The target was an arylesterase from a Gammaproteobacteria bacterium, and the binder was a 117-residue nanobody.

Target sequence: MLKKLFIFTLLSTLISCGDTAKLQALDSNATILAFGDSLTYGTGSSRNNAYPAVLQRLTGHNIINAGIPGEISSKGLSRLPGLIHQYQPDLIIICHGANDILRKLDLNQTKHNLQQMIDNARDNNSQVILVGVPEFGLFLDTSPIYEMLAAENNIPIETDALSDILSKNSLKSDHIHPNSKGYQILAEKIELLLQQSGAIAAD

Starting nanobody: QVQLQESGGGLVQPGGSLRLSCAASGSIFSLSYVGWYRQAPGKQREPVAISYPSGITLYAEPVKGRFTISRDNAQNKVYLQMNSLKPEDTAVYYCWLRDRARGASSWGQGTQVTVSS

This is the structural model for those sequences.
Amino acid sequence: MLKKLFIFTLLSTLISCGDTAKLQALDSNATILAFGDSLTYGTGSSRNNAYPAVLQRLTGHNIINAGIPGEISSKGLSRLPGLIHQYQPDLIIICHGANDILRKLDLNQTKHNLQQMIDNARDNNSQVILVGVPEFGLFLDTSPIYEMLAAENNIPIETDALSDILSKNSLKSDHIHPNSKGYQILAEKIELLLQQSGAIAAD
Amino acid sequence: QVQLQESGGGLVQPGGSLRLSCAASGSIFSLSYVGWYRQAPGKQREPVAISYPSGITLYAEPVKGRFTISRDNAQNKVYLQMNSLKPEDTAVYYCWLRDRARGASSWGQGTQVTVSS
Repeated sequence: MLKKLFIFTLLSTLISCGDTAKLQALDSNATILAFGDSLTYGTGSSRNNAYPAVLQRLTGHNIINAGIPGEISSKGLSRLPGLIHQYQPDLIIICHGANDILRKLDLNQTKHNLQQMIDNARDNNSQVILVGVPEFGLFLDTSPIYEMLAAENNIPIETDALSDILSKNSLKSDHIHPNSKGYQILAEKIELLLQQSGAIAAD
Repeated sequence: QVQLQESGGGLVQPGGSLRLSCAASGSIFSLSYVGWYRQAPGKQREPVAISYPSGITLYAEPVKGRFTISRDNAQNKVYLQMNSLKPEDTAVYYCWLRDRARGASSWGQGTQVTVSS
């Protein structure tokens, strides 16, 4: 009786009350898979200035750029298991679905595909964060599917960085792609998210 | 800032139905995402259903097929029809509006839904 009550009380007091979902701290030799499309690949800049390369310089972690320009989420879903097997990543950054949105594909199917990517990652002991992608319409506000997925899965999300970057002409190379400065800012926002989640140290 | 007022919460038996309503102030409703979030005791607030200006609707997986969101742009109202209610649907339900131009969210005060015998 008393031990069971103590355990439940201790568990309740250890549950975080913060807004940002929490991750386990990464080891210094951890591998991060940056998974996505042209926004991960670095279209509009170079591979050395794409957000994964910038993030690697900022954090010192091994970050693999697994971006494929033009990829839709159904194709990404099929590709992800092979990458997980090959790289055994400790954390996957999912920035995907932009081409589904641009093509006006069924957003419920896009959400489902992203959910399956999250499930595949977690079933193979990879932690996950999401990067929100804008709707690319009259307004560049982030598609609600990303916050729904983050809430349903209790994972950290960088909700607005791409929306903010793509709303500023000085930060983009075309209507849908950052320039090098935009990718730098994206990487900095993702670094902050990783710090706030506890995955990497603040500094 | 848009003001949101929910109504229609209450106590209902398992398997029952409720209809939530939310009235919004201002002129941006028809251009906004609108929807419903919920917060159960000891849990974080989570999205339930979202209505796009275009008519697209998105649902959280636990409510799919049981809940239906609808909107009335002329009256600035959004509704949640909740059927086949389960005890796990017990929560405070919040109306939500996202001003897409400003990138800003507005929240109602919440309405309690309790599913219990």

Numbering runs sequentially along each chain. The target site combined a hydrophobic patch (Leu107, Pro144, Ile145, Met148) with loop residues Phe139, Glu135 and Asp141. The nanobody initially covered the patch with Tyr33, Pro47, Ile50, Tyr52 and Leu58, while its CDR3 met the loop. All structures and effects came from computational predictions, not measurements. Each variant was compared with the template, the best design up to that point.

## Variant 1

Tyr33Phe and Ala101Phe altered residues resting on the target's Pro144 and Phe139, respectively. Carrying both, the binder was predicted to be severely impaired relative to the template. It could not be placed reliably, so the lost hydroxyl and the added bulk both remained suspects.

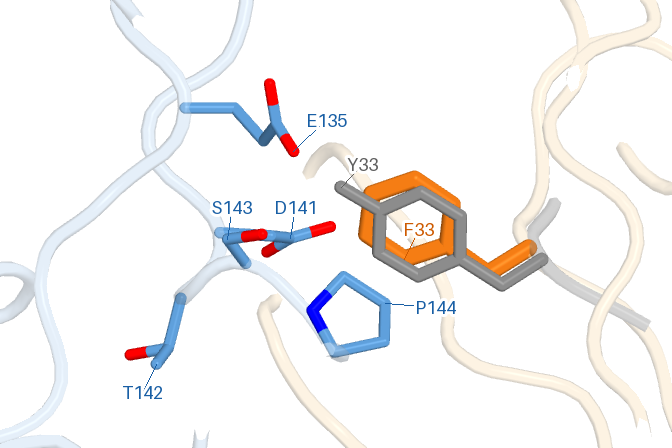
Tyr33Phe near target Glu135 and Pro144, with the old side chain gray, the new orange and target residues blue. In every panel, a dashed line is a polar contact in that particular model; the text goes by what most predictions agree on, which may be fewer bonds.

## Variant 2

Thr57Ser, Leu58Phe and Arg98Gly changed residues that respectively contacted target Asn108, Ile145 and Met148, and Asp141 and Asp160. The predictions made this combination a heavy loser for binding. No dependable complex emerged; losing the arginine's salt bridges or crowding position 58 may have been responsible.

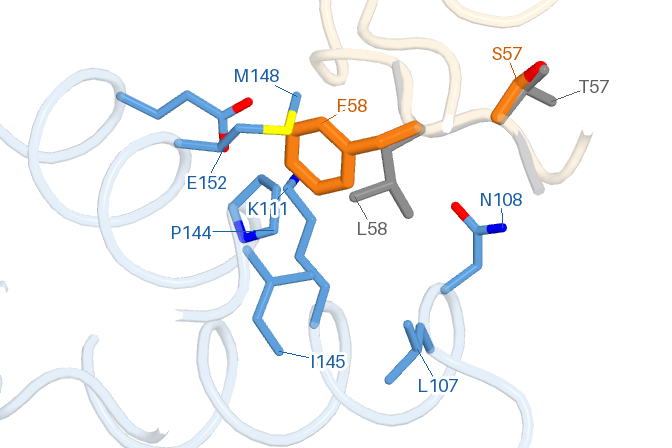
Leu58Phe and Thr57Ser, overlaid on the template's pose, near target Asn108, Ile145 and Met148.

## Variant 3

Tyr33Gln replaced the ring on target Pro144, while Tyr59Phe and Gly103Val changed marginal contacts. Computed binding was sharply down. Gln33 hydrogen-bonded to target Glu135, but binder Ile50 left target Met148 and binder Ala101 left target Phe139, suggesting that new polar contacts could not repay lost packing.

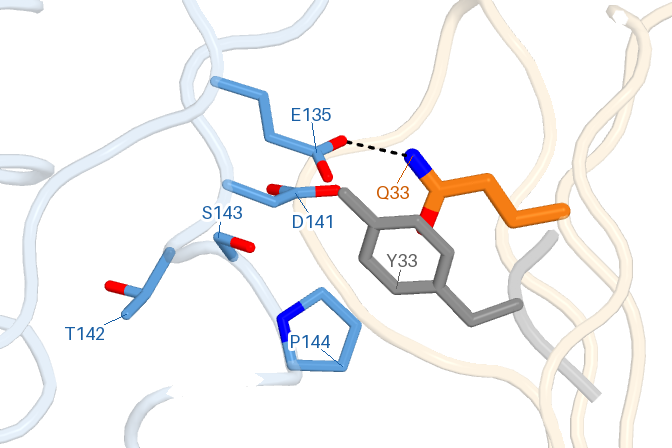
Tyr33Gln near target Glu135 and Pro144.

## Variant 4

Tyr52Gln removed a ring lying against target Leu107, Glu135 and Pro144; Ala101Thr and Gly103Tyr altered neighbours of target Phe139 and Asp141. With these applied, predicted binding was greatly reduced. Gln52 kept a hydrogen bond to Glu135 and Tyr103 leaned on Asp141, but the lost packing at position 52 perhaps mattered more.

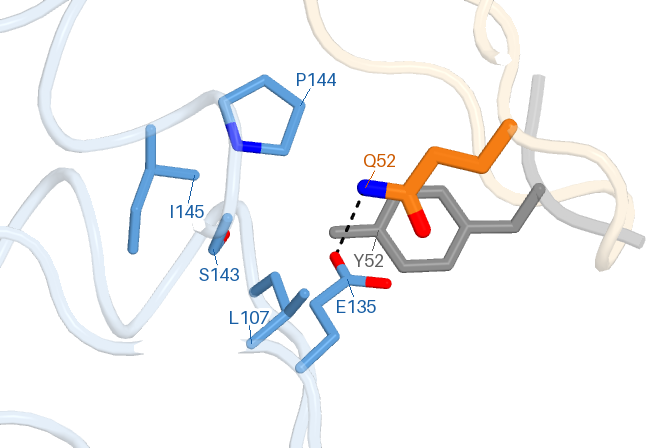
Tyr52Gln near target Leu107, Glu135 and Pro144.

## Variant 5

Ile50Thr shortened a residue spanning target Pro144 and Met148, alongside Ile56Phe and Thr57Asp by target Leu107 and Asn108. Affinity was estimated to be far below the template's. Phe56 packed against Leu107 and Asn108, but Thr50 lost Met148. That gap, or the new negative charge, plausibly outweighed the gain.

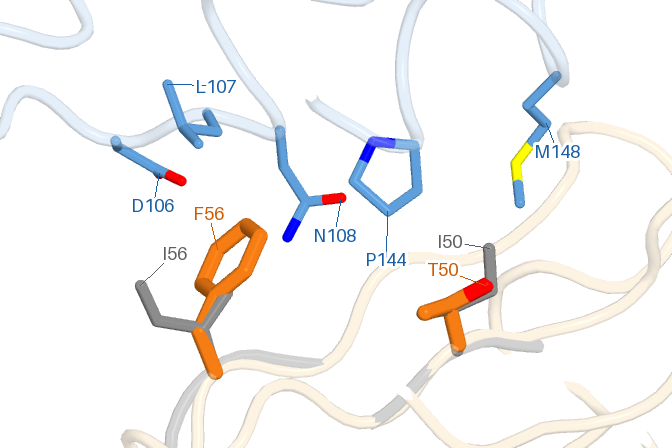
Ile50Thr and Ile56Phe near target Leu107, Asn108, Pro144 and Met148.

## Variant 6

Ile50Trp enlarged the same residue over target Pro144 and Met148, and Gly103Asn replaced a glycine grazing target Asp141. This binder was predicted to underperform the template badly. Its placement was uncertain; tryptophan may have been too large for the space.

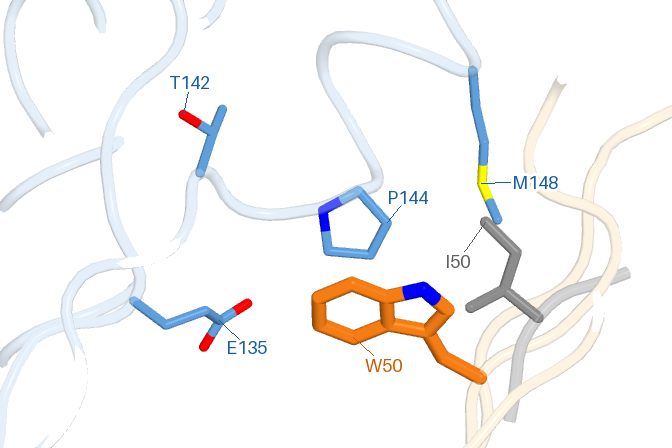
Ile50Trp near target Pro144 and Met148.

## Variant 7

Thr57Tyr, Leu58Trp and Arg100Asn changed the respective partners of target Asn108, Ile145 and Met148, and Phe139. Carrying them, the binder was much impaired in modelled binding. Without a trustworthy structure, crowding by the larger rings was only a conjecture.

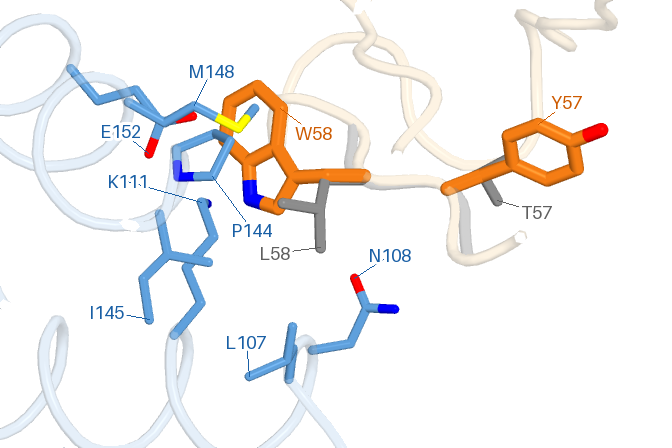
Leu58Trp and Thr57Tyr, overlaid on the template's pose, near target Asn108, Ile145 and Met148.

## Variant 8

Leu31Ile changed a residue without persistent contacts, and Tyr52Phe stripped the hydroxyl from a residue hydrogen-bonded to target Glu135 and Ser143. The pair was a predicted winner for binding and became the template. Phe52 still covered target Leu107 and Pro144, and Ile31 brushed target Phe139. The hydrogen bonds appeared dispensable, perhaps because burying polar groups costs them their bonds to water, although neither edit was tested alone.

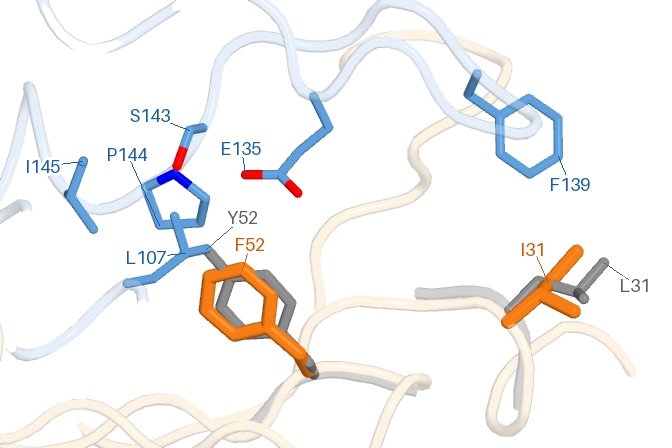
Tyr52Phe and Leu31Ile near target Leu107, Phe139 and Pro144.

## Variant 9

Thr57Glu and Leu58Phe altered the segment against target Asn108, Ile145 and Met148; Asp99Asn changed a residue with no regular partner. Predicted binding fell steeply. No reliable arrangement was found, as with the earlier aromatic replacements of Leu58, which hinted at limited room there.

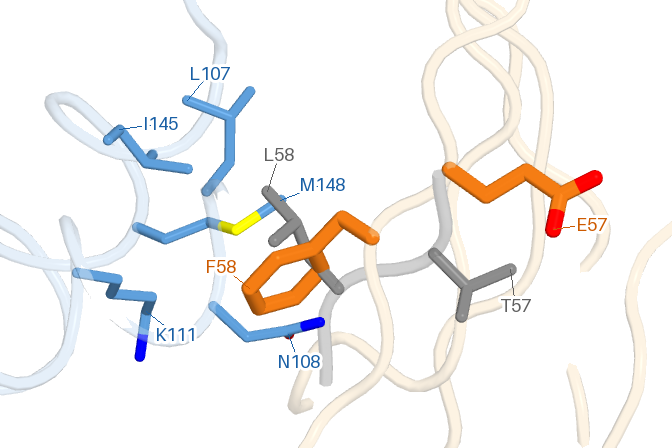
Leu58Phe and Thr57Glu near target Asn108, Ile145 and Met148.

## Variant 10

Tyr33Ser removed the ring on target Pro144, and Tyr59Arg replaced one skimming target Lys111, Met148 and Glu152. With both applied, binding was expected to be strongly reduced. The complex was poorly defined, but serine was probably too short to cover the proline.

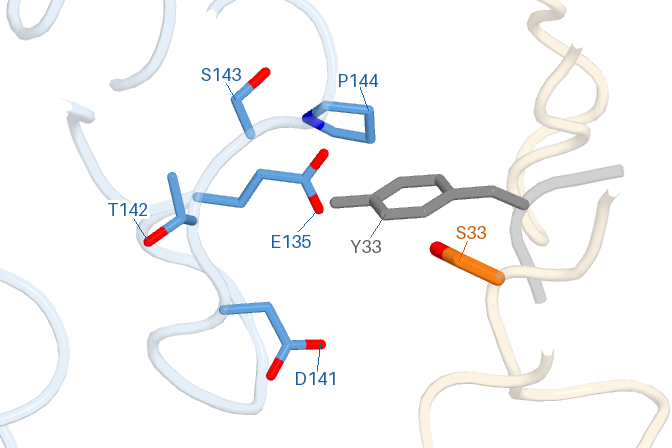
Tyr33Ser near target Pro144.

## Variant 11

Ile56Phe and Gly103Arg enlarged residues in faint contact with the target, the former at Leu107 and Asn108, the latter at Asp141. Estimated affinity was far higher than the template's, and both edits were carried forward. Phe56 now packed against Leu107 and Asn108. Arg103 lay along Asp141, hydrogen-bonded to target Ser163 and formed a salt bridge with target Asp164. A long cation seemed well suited to this acidic region, though either edit could have driven the gain.

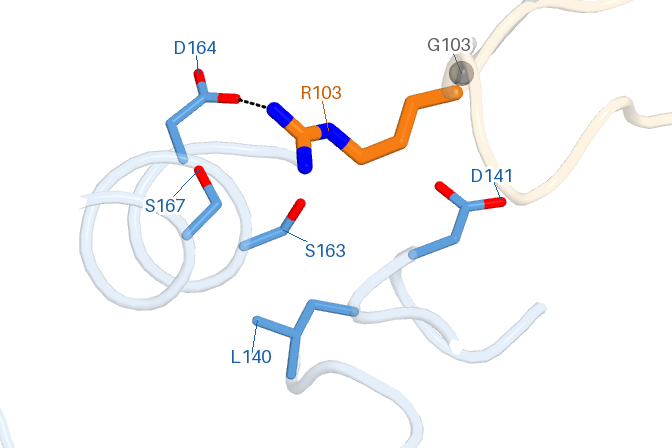
Gly103Arg near target Asp141, Ser163 and Asp164.

## Variant 12

Leu58Trp enlarged a residue on the target's hydrophobic patch, and Arg103Lys changed the partner of target Ser163 and Asp164. The binder was predicted to fall far short of the template. It had no well-defined position; tryptophan's bulk or lysine's more limited hydrogen bonding might explain this.

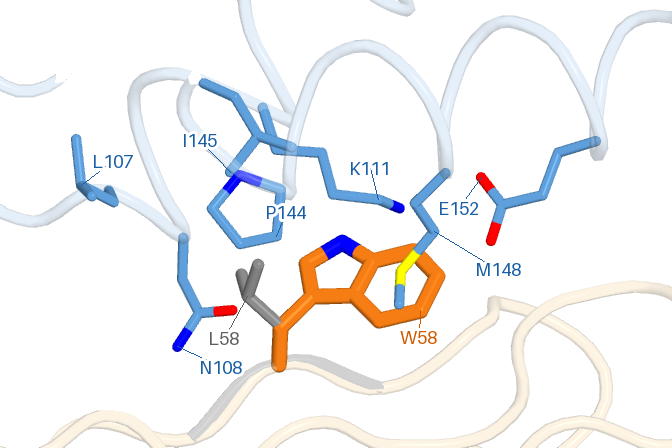
Leu58Trp, overlaid on the template's pose, near target Pro144, Ile145 and Met148.

## Variant 13

Tyr33Gly and Phe52Arg removed rings that both touched target Pro144. So edited, the binder was heavily impaired in computed binding. Arg52 formed a salt bridge with target Glu135, while Gly33 made no lasting contact. Charge pairing apparently could not replace the packing around the proline.

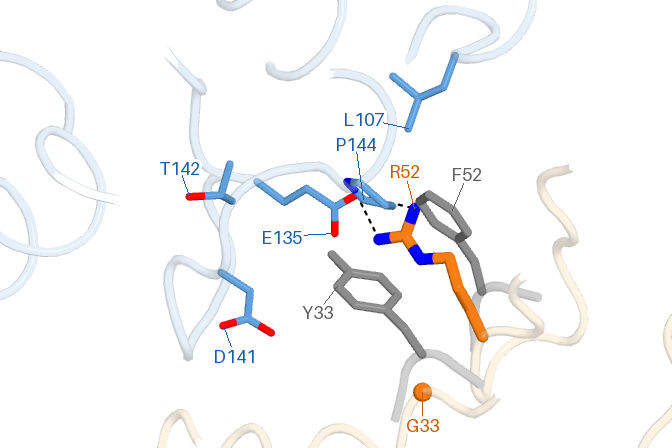
Phe52Arg and Tyr33Gly near target Glu135 and Pro144.

## Variant 14

Phe52Leu and Phe56Val shrank residues covering target Leu107, Asn108 and Pro144. The pair was roughly neutral for predicted binding, and the template was retained. Leu52 made only light contact, while Val56 still rested on Leu107. Hydrophobicity therefore seemed more important here than aromaticity.

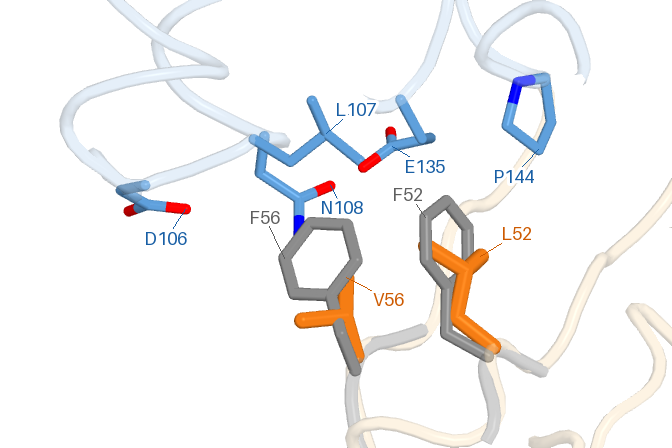
Phe52Leu and Phe56Val near target Leu107, Asn108 and Pro144.

## Variant 15

Ile31Leu reverted a residue now packed against target Phe139, while Ile50Leu and Phe52Asn altered partners of target Pro144. Modelled binding was down. Leu50 preserved its contacts, whereas Leu31 and Asn52 disengaged, making those two the likelier causes.

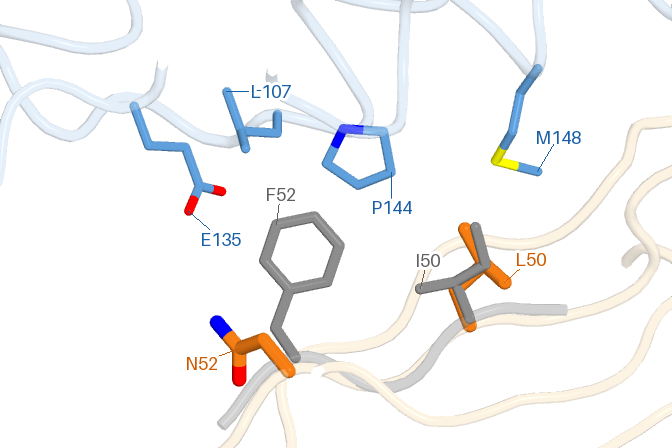
Ile50Leu and Phe52Asn near target Leu107, Pro144 and Met148.

## Variant 16

Tyr33His changed the ring on target Pro144, and Arg98Lys the salt-bridge partner of target Asp141. With these applied, predicted binding was much reduced. His33 stayed on the proline, but Lys98 merely grazed target Glu147, leaving Asp141 to binder Arg100. Conserving charge was seemingly insufficient, although histidine may also have contributed.

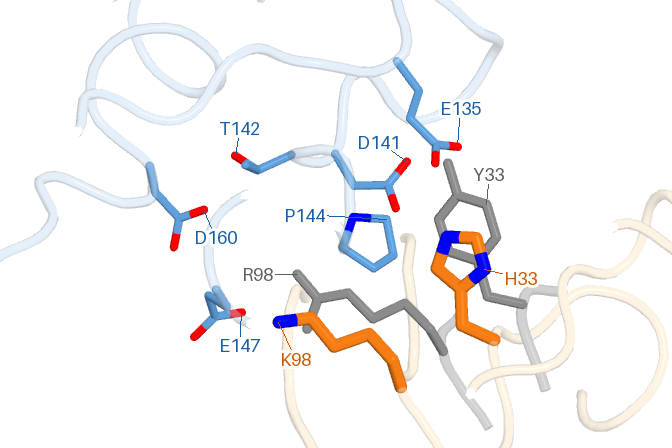
Tyr33His and Arg98Lys near target Asp141, Pro144 and Glu147.

## Variant 17

Ser54Asp and Ala104Arg changed residues lacking stable contacts, and Tyr59Ile one lightly touching target Lys111, Met148 and Glu152. Affinity was estimated to exceed the template's, and all three were adopted. Asp54 and Arg104 remained unengaged, and Ile59 marginal, so their contacts did not explain the gain. It may have been indirect: binder Gln44 reached target Asp19, and binder Lys64 no longer sat near the like-charged target Lys111.

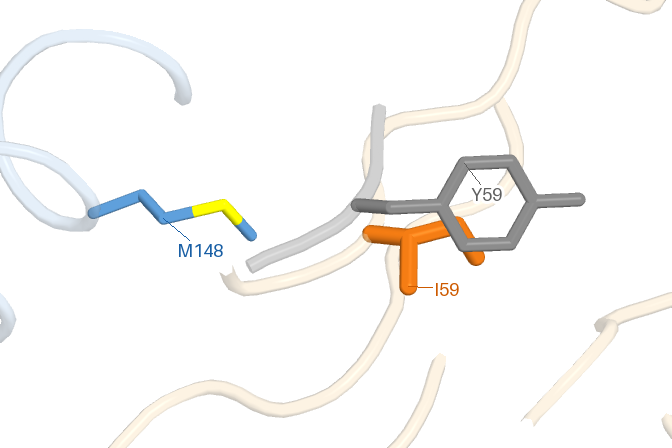
Tyr59Ile near target Met148.

## Variant 18

Phe56Asn replaced the ring on target Leu107 and Asn108, and Ile59Arg a residue brushing target Met148 and Glu152. This binder was predicted to underperform the template. Asn56 scarcely reached Leu107, Arg59 approached target Lys111, and binder Gln44 lost target Asp19. Reduced packing and charge repulsion were both plausible causes.

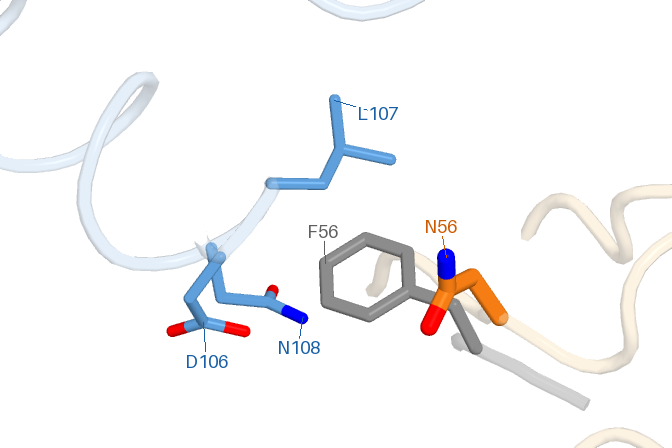
Phe56Asn near target Asp106, Leu107 and Asn108.

## Final design and preferences of the site

Variant 17 was the best overall, with predicted binding far above the starting design's. It carried Leu31Ile, Tyr52Phe, Ser54Asp, Ile56Phe, Tyr59Ile, Gly103Arg and Ala104Arg, and its interface was modelled with confidence.

Final sequence: QVQLQESGGGLVQPGGSLRLSCAASGSIFSISYVGWYRQAPGKQREPVAISFPDGFTLIAEPVKGRFTISRDNAQNKVYLQMNSLKPEDTAVYYCWLRDRARRRSSWGQGTQVTVSS

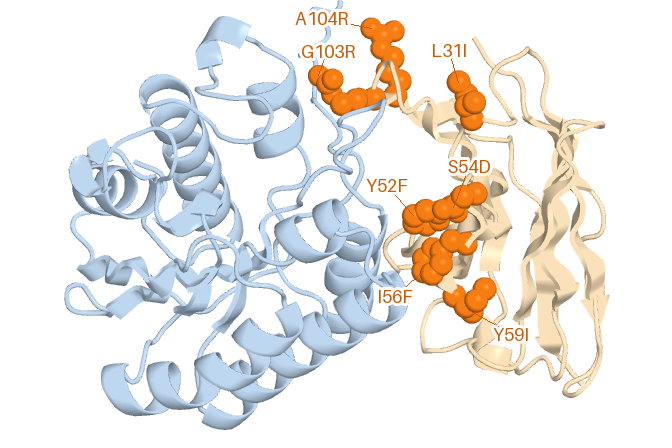
The final complex, with the target pale blue, the binder pale orange and side chains differing from the start as orange spheres.

Because edits always came in groups, the preferences of individual positions remained inferences. The predictions favored a hydrophobic core over the target's Pro144, Ile145 and Met148, built from binder Tyr33, a medium aliphatic residue at 50 and Leu58. Around target Leu107, they favored nonpolar side chains at binder positions 52 and 56, whether aromatic or aliphatic. Arginines at binder positions 98 and 103 suited target Asp141 and Asp164, while binder Arg100 and Ala101 covered target Phe139. The predictions disfavored variants that replaced Tyr33, put aromatic bulk at 50 or 58, placed amide or charged side chains at 52 or asparagine at 56, or exchanged Arg98 or Arg103 for lysine.